The starting design was a 122-residue nanobody (VHH) modelled against a patch of helices and loops on the ethyl tert-butyl ether degradation protein EthD from Gammaproteobacteria. All structures and outcomes described here were computed, not measured, and may not reflect real binding.

Target sequence: MNEYVLVVYSNPAPGLEQEYNDWYNNQHLKDVLAQPGYISARRFKLTDFKLDEAMPDPSHQYVAFYNMVTDDPEKALNDMKTRVETGVIGLTEAMAPDFLAFCYAAASPMAYE

Starting binder sequence: QVQLQESGGGLVQAGGSLRLSCAKSGRNLAILGWGWFRQAPGKEREFVAAITWYNGRTNYADSVKGRFTILRDKGMNTAYLQMNSLEPEDTAVYYCAARYFSFSGIGEYYFWGQGTQVTVSS

Modelled complex:
């Protein structure tokens, strides 16, 4: 099986950050991880810290990383899409519609120091 | 291929109560929330109440606050409007609406029912 990561950038809808985080942390992560091939997840919030002031400002306040192990990443993604669009995986109006999702394949073994 | 059907309207005396139901049938869609709107003769359609699917957060028009309660099932198939302490000014056709998610776009209320008449006599 190959290893992948699904990276999802999103924003809360204006004034609804608490509801957005409650839904994401308490329901959405579990709903995604119940799907075959999605094995772990963690969310992060953008900080004010920059590597360099010349770096452009990001467009999204939050990112979720979903670790995937699957023989068929296209099927895993298509099944996720269908389950979201049919309401098997429910969403909240508190998530802004400008989210982006990208699937990357592992390009190296895990590195440690 | 998705339909919303209202029921529960009718004639009621002032001070009375009615419960409206809105049933979704057809294709499974990811419902984000439900709304109720109403239109009295000669007036524009006005917002009455809305509820989110996820946590049931509600919003009400000032004219109905404290008297009306919007409810929904978690299964994304049904919404309700409990109308108490009805007044002649509440007389209108009541419409339910649903917002749904699609990767091609998230819109305003996208599916509408055909409406149910509520008439409040003095």
């Amino acid at each position: 099986m190959n290893e992948y990561v699904l990276v999802v950038y999103s924003n809360p809808a204006p004034g609804l950050e608490q509801e957005y985080n409650d839904w994401y942390n308490n329901q959405h992560l579990k709903d995604v991880l119940a799907q075959p091939g999605y094995i772990s997840a963690r969310r992060f919030k953008l900080t004010d810290f920059k590597l360099d002031e010349a770096m452009p400002d990001p467009s999204h306040q939050y990112v979720a990383f979903y670790n995937m192990v699957t023989d068929d990443p296209e099927k895993a993604l298509n099944d996720m899409k269908t389950r979201v669009e049919t309401g098997v995986i429910g969403l909240t109006e508190a998530m802004a519609p400008d989210f982006l999702a990208f699937c990357y394949a592992a390009a190296s073994p895990m590195a440690y120091e | 291929q998705v339909q919303l059907q209202e029921s529960g309207g009718g004639l009621v005396q002032a001070g009375g109560s009615l419960r409206l139901s809105c049933a979704k049938s057809g294709r499974n869609l990811a419902i984000l929330g439900w709304g109720w709107f109403r239109q009295a003769p000669g007036k524009e359609r006005e917002f009455v109440a809305a509820i989110t699917w996820y946590n049931g957060r509600t919003n009400y028009a000032d004219s109905v606050k404290g008297r009306f309660t919007i409810l929904r099932d978690k299964g994304m198939n049904t919404a309700y409007l409990q109308m108490n302490s009805l007044e002649p000014e509440d007389t209108a056709v009541y419409y339910c609406a649903a917002r749904y998610f699609s990767f091609s776009g998230i819109g305003e209320y996208y599916f509408w029912g055909q409406g149910t008449q509520v008439t409040v006599s003095s």

Residues were numbered sequentially along each chain, and all substitutions were in the binder. In CDR1, Ala30 shared a backbone hydrogen bond with target Glu85. In CDR2, Tyr54 lay against the target helix bearing Asp22 and Trp23, and Arg57 formed a salt bridge with target Glu19. In CDR3, Arg99 paired with target Glu93, while Phe101 and Phe103 covered target Val84 and Phe99.

The arginine 99 to phenylalanine design was predicted to perform far worse than the starting design. Arginine had formed a salt bridge with target Glu93, and the variant could not be placed reliably. An uncharged ring was probably a poor partner for that carboxylate.

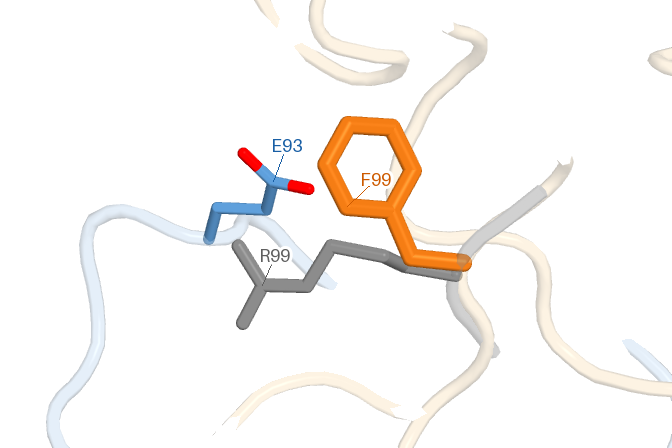
Arginine 99 to phenylalanine, overlaid on the earlier pose near target Glu93, with the old side chain gray, the new one orange and target residues blue. Each close-up shows one of several predicted models, with close polar atoms joined by dashes; some don't hold up in repeat predictions, and the text doesn't count them.

Arginine 99 to leucine was a large setback for predicted binding. Again no dependable pose emerged, suggesting that the difficulty lay in losing the charge beside target Glu93 more than in the shape of the replacement.

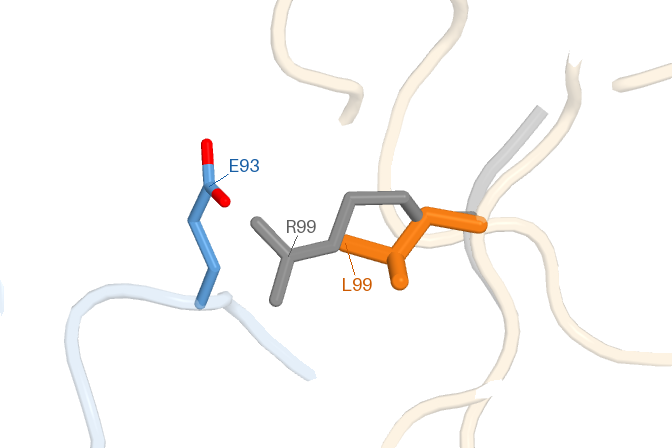
Arginine 99 to leucine, beside target Glu93.

Tyrosine 54 to leucine was predicted to weaken binding greatly. The tyrosine had hydrogen-bonded to the backbone of target Asp22 and Trp23 and rested against target Gln27 and Thr92. Leucine, lacking both ring and hydroxyl, left the binding mode uncertain.

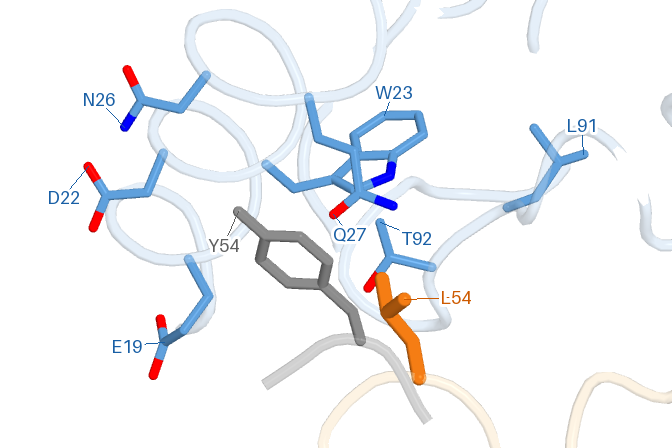
Tyrosine 54 to leucine, near target Asp22, Trp23, Gln27 and Thr92.

The binder carrying phenylalanine 101 to valine fell far below the running best in computed binding. The ring had contacted target Val84, Leu91 and Phe99. Valine gave no convincing complex, perhaps because it was too short to span this hydrophobic patch.

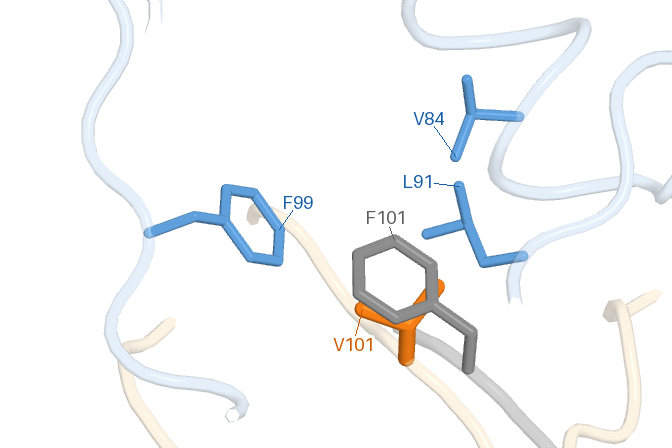
Phenylalanine 101 to valine, among target Val84, Leu91 and Phe99.

The alanine 30 to proline design was expected to bind far worse than the running best. Its placement was unresolved, but proline has no amide hydrogen and restricts the backbone, either of which could have disrupted the hydrogen bond with target Glu85.

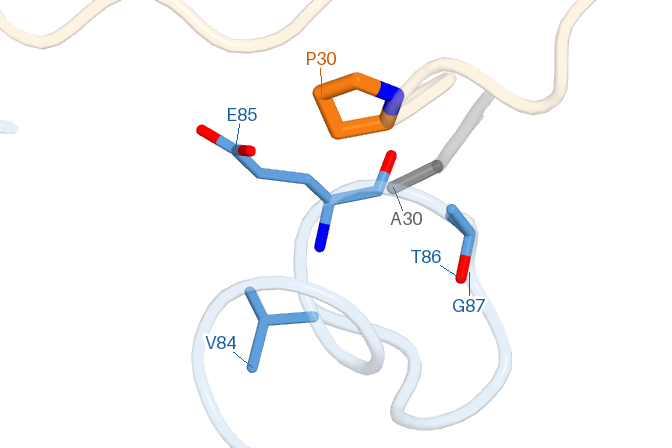
Alanine 30 to proline, overlaid on the earlier pose near target Val84 through Gly87.

Glutamate 108 to tyrosine improved predicted binding and was carried forward. Glutamate had made no lasting contact, whereas tyrosine hydrogen-bonded to the backbone of target Thr92 and Met95 and lay against target Glu93 and Pro97. This new anchor plausibly explained the gain, although contacts in CDR1 and CDR2 also shifted.

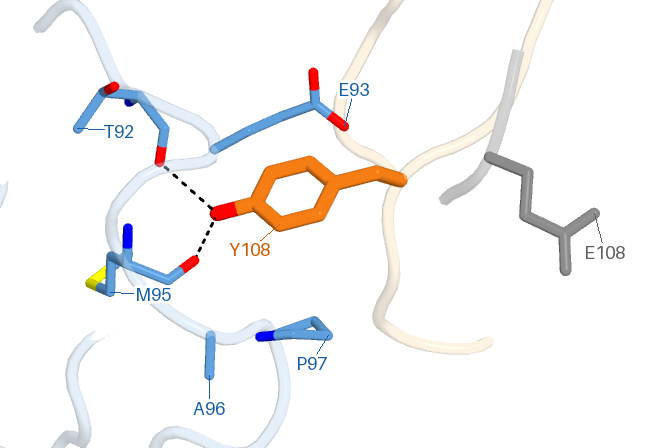
Glutamate 108 to tyrosine, with the earlier binder overlaid on the new pose near target Thr92, Glu93, Met95 and Pro97.

Together, leucine 29 to serine, leucine 32 to tyrosine, tyrosine 54 to tryptophan and asparagine 55 to serine were predicted to weaken binding greatly. The leucines had touched target Glu85 and Leu91, respectively, and Tyr54 had bonded to the backbone of target Trp23. No reliable pose remained, and the loss could not be assigned to one substitution.

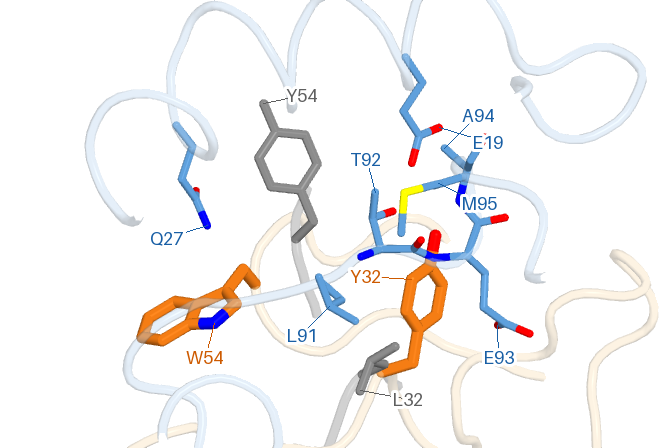
Tyrosine 54 to tryptophan and leucine 32 to tyrosine, overlaid on the earlier pose near target Glu19, Gln27 and Leu91 through Met95.

With glycine 107 to threonine, the binder underperformed the running best in modelled binding. Both residues only grazed target Pro97, and contacts elsewhere were both gained and lost, so the interface offered no clear explanation.

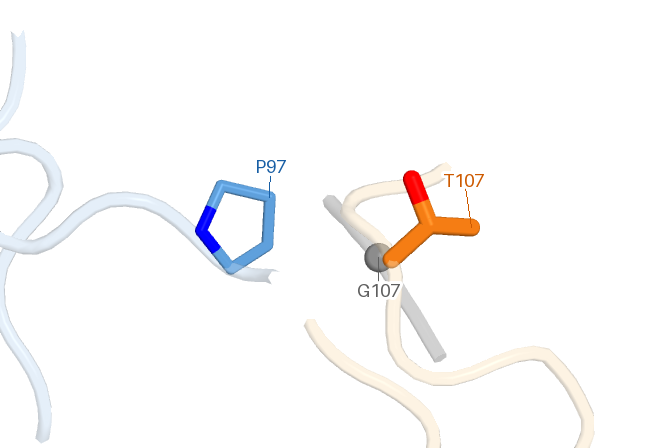
Glycine 107 to threonine, beside target Pro97.

The tyrosine 54 to glutamate design was predicted to perform worse than the running best. Tyrosine had contacted target Glu19, Trp23 and Gln27, but glutamate found no stable partner. A negative charge probably suited this already acidic helix poorly.

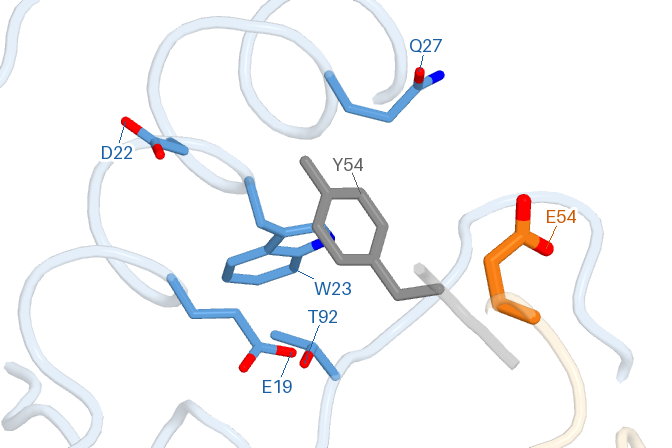
Tyrosine 54 to glutamate, near target Glu19, Asp22, Trp23 and Gln27.

Phenylalanine 103 to leucine was a major setback for computed binding. Leucine still reached target Lys81 and touched target Phe99, but lost the ring's contacts with target Val84 and Glu85. Hydrophobicity alone apparently could not replace a broad aromatic face on this helix.

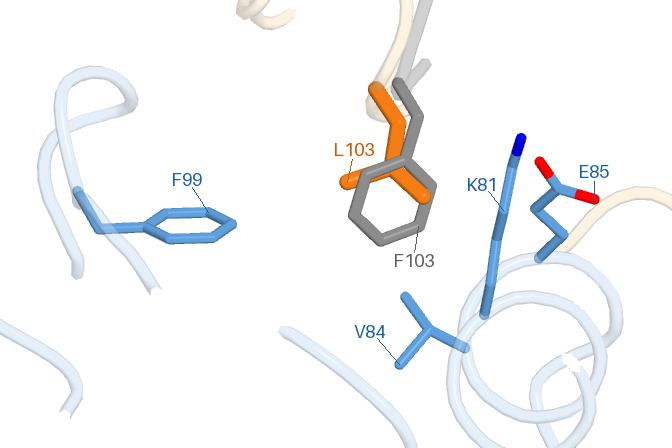
Phenylalanine 103 to leucine, among target Lys81, Val84, Glu85 and Phe99.

Tyrosine 108 to arginine was predicted to weaken binding. Arginine kept the hydrogen bond to the backbone of target Met95, but lost the one to target Thr92 and the packing against target Glu93 and Pro97. A flexible donor seemed to do only part of the tyrosine's work.

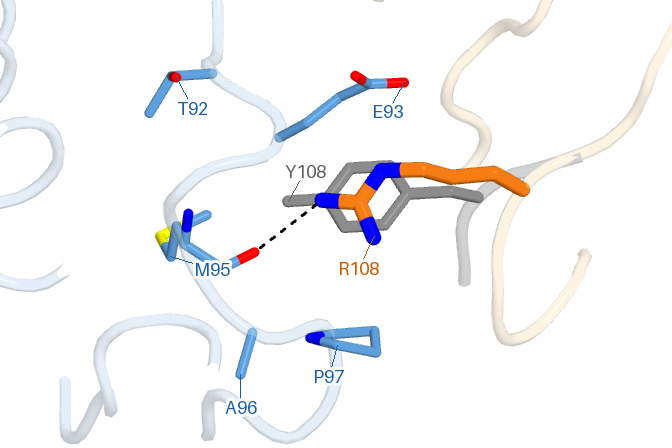
Tyrosine 108 to arginine, near target Thr92, Glu93, Met95 and Pro97.

The binder carrying tyrosine 54 to isoleucine fell short of the running best in predicted binding. Isoleucine still touched target Trp23, but made no hydrogen bond and no longer reached target Glu19 or Gln27. Like leucine and glutamate before it, it pointed to a need for tyrosine's reach and hydroxyl.

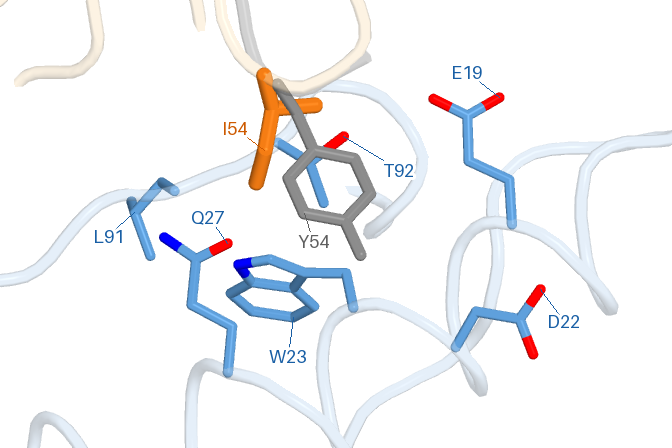
Tyrosine 54 to isoleucine, near target Glu19, Asp22, Trp23 and Gln27.

The asparagine 28 to proline design was expected to bind better and became the running best. Asparagine had merely brushed target Glu85 and Thr86, whereas proline settled against Thr86, and binder Trp53 gained contacts with target Gly90 and Leu91. Proline may have steadied CDR1 in a favorable shape.

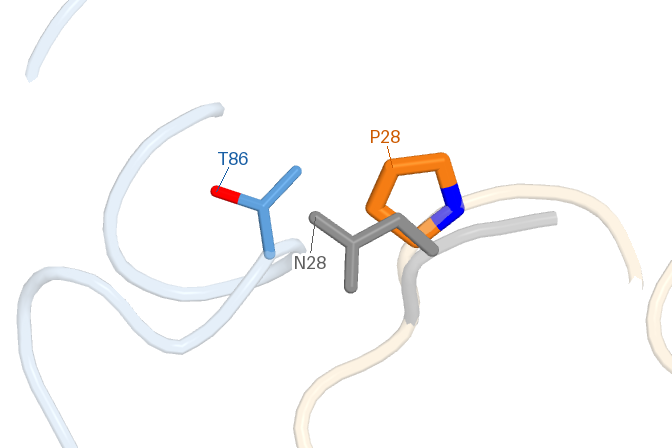
Asparagine 28 to proline, beside target Thr86.

Introduced together, leucine 29 to tyrosine, alanine 30 to tyrosine, tyrosine 54 to leucine and tyrosine 108 to tryptophan were a severe setback for predicted binding. No trustworthy pose was obtained. Both tyrosines that had bonded to the target backbone were gone, and the position 54 substitution had already been damaging alone, but the individual contributions could not be separated.

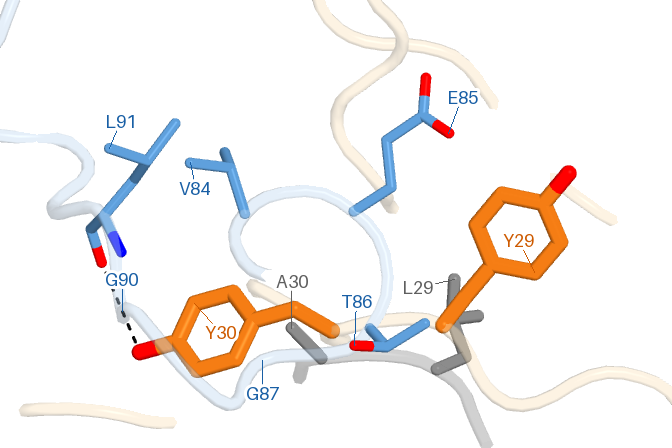
Alanine 30 to tyrosine and leucine 29 to tyrosine, near target Val84 through Gly87, Gly90 and Leu91.

Isoleucine 106 to asparagine was predicted to leave binding about the same and was not retained. Either side chain only skimmed target Pro97, consistent with a peripheral position that tolerated a polar residue.

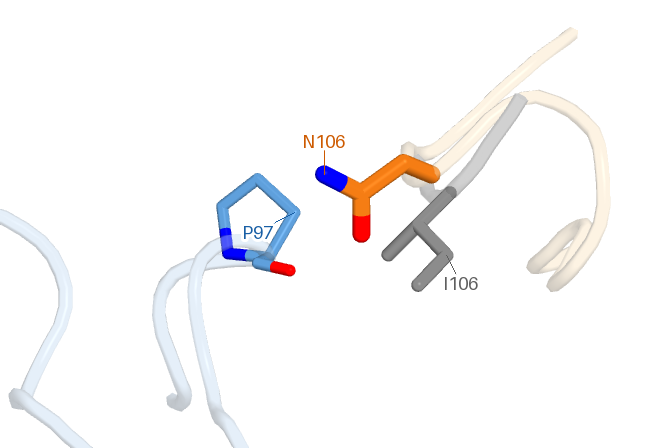
Isoleucine 106 to asparagine, beside target Pro97.

With alanine 30 to asparagine, the binder outperformed the running best in modelled binding and replaced it. Alanine had bonded through its backbone to target Glu85 and touched target Thr86. Asparagine instead hydrogen-bonded to the backbone of target Val84, Ile89 and Leu91 and nestled against target Gly87, Gly90 and Leu91. Its compact amide appeared well matched to the backbone groups exposed around this loop.

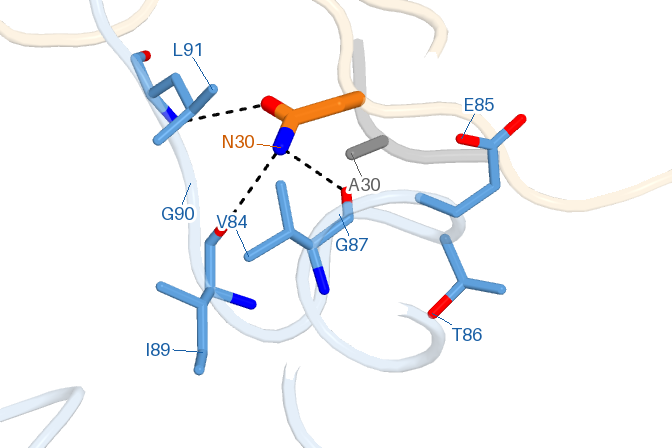
Alanine 30 to asparagine, among target Val84, Gly87, Ile89, Gly90 and Leu91.

The design combining leucine 29 to valine, glycine 33 to serine, tryptophan 53 to glutamate and tyrosine 110 to aspartate was predicted to perform better than the running best, and all four substitutions were kept. Ser33 added a hydrogen bond to target Glu93, while Glu53 gave up the tryptophan's contact with target Gly90. Position 29 remained marginal, and position 110 made no persistent contact in either form. The new bond may have helped, but no design tested it alone.

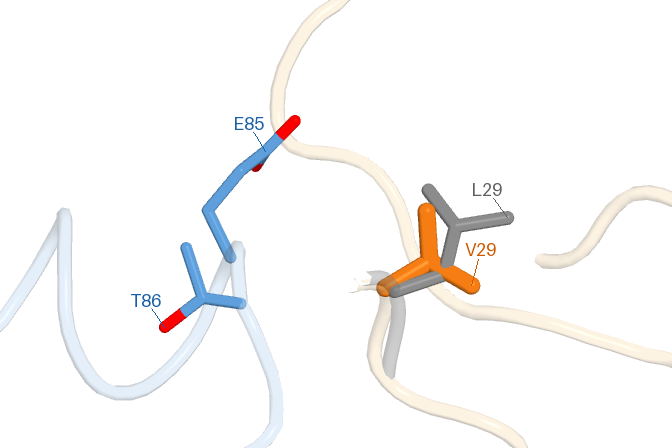
Leucine 29 to valine, near target Glu85 and Thr86.

This design was the best overall and was predicted to bind far better than the start. It carried Pro28, Val29, Asn30, Ser33, Glu53, Tyr108 and Asp110.

Final binder sequence: QVQLQESGGGLVQAGGSLRLSCAKSGRPVNILSWGWFRQAPGKEREFVAAITEYNGRTNYADSVKGRFTILRDKGMNTAYLQMNSLEPEDTAVYYCAARYFSFSGIGYYDFWGQGTQVTVSS

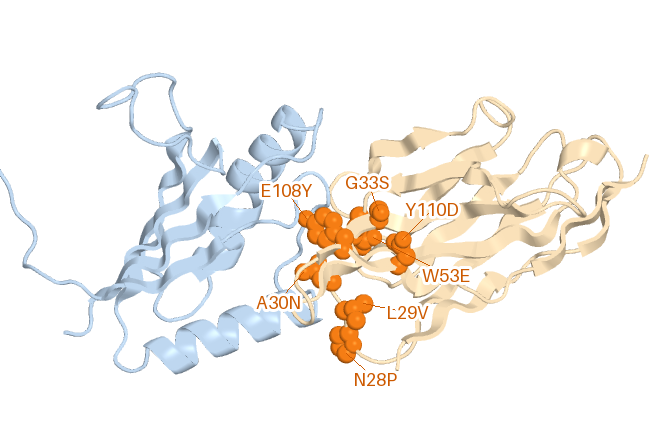
The whole final complex, with the target pale blue, the binder pale orange and side chains that differ from the start as orange spheres.

Overall, the predictions favored a binder that covered EthD's hydrophobic residues with rings and hydrogen-bonded to its exposed backbone. Phenylalanines at positions 101 and 103 suited the patch around target Val84 and Phe99, while tyrosines at 54 and 108 combined packing with bonds to the target backbone. In CDR1, proline was favored at 28 and asparagine at 30. Target Glu93 appeared to prefer polar partners: arginine at 99 in the starting design, although that contact was absent from the final interface, and possibly serine at 33. The predictions argued against aliphatic replacements at 54, 101 or 103, charged residues in place of either anchoring tyrosine, hydrophobic residues at 99, proline at 30 and threonine at 107.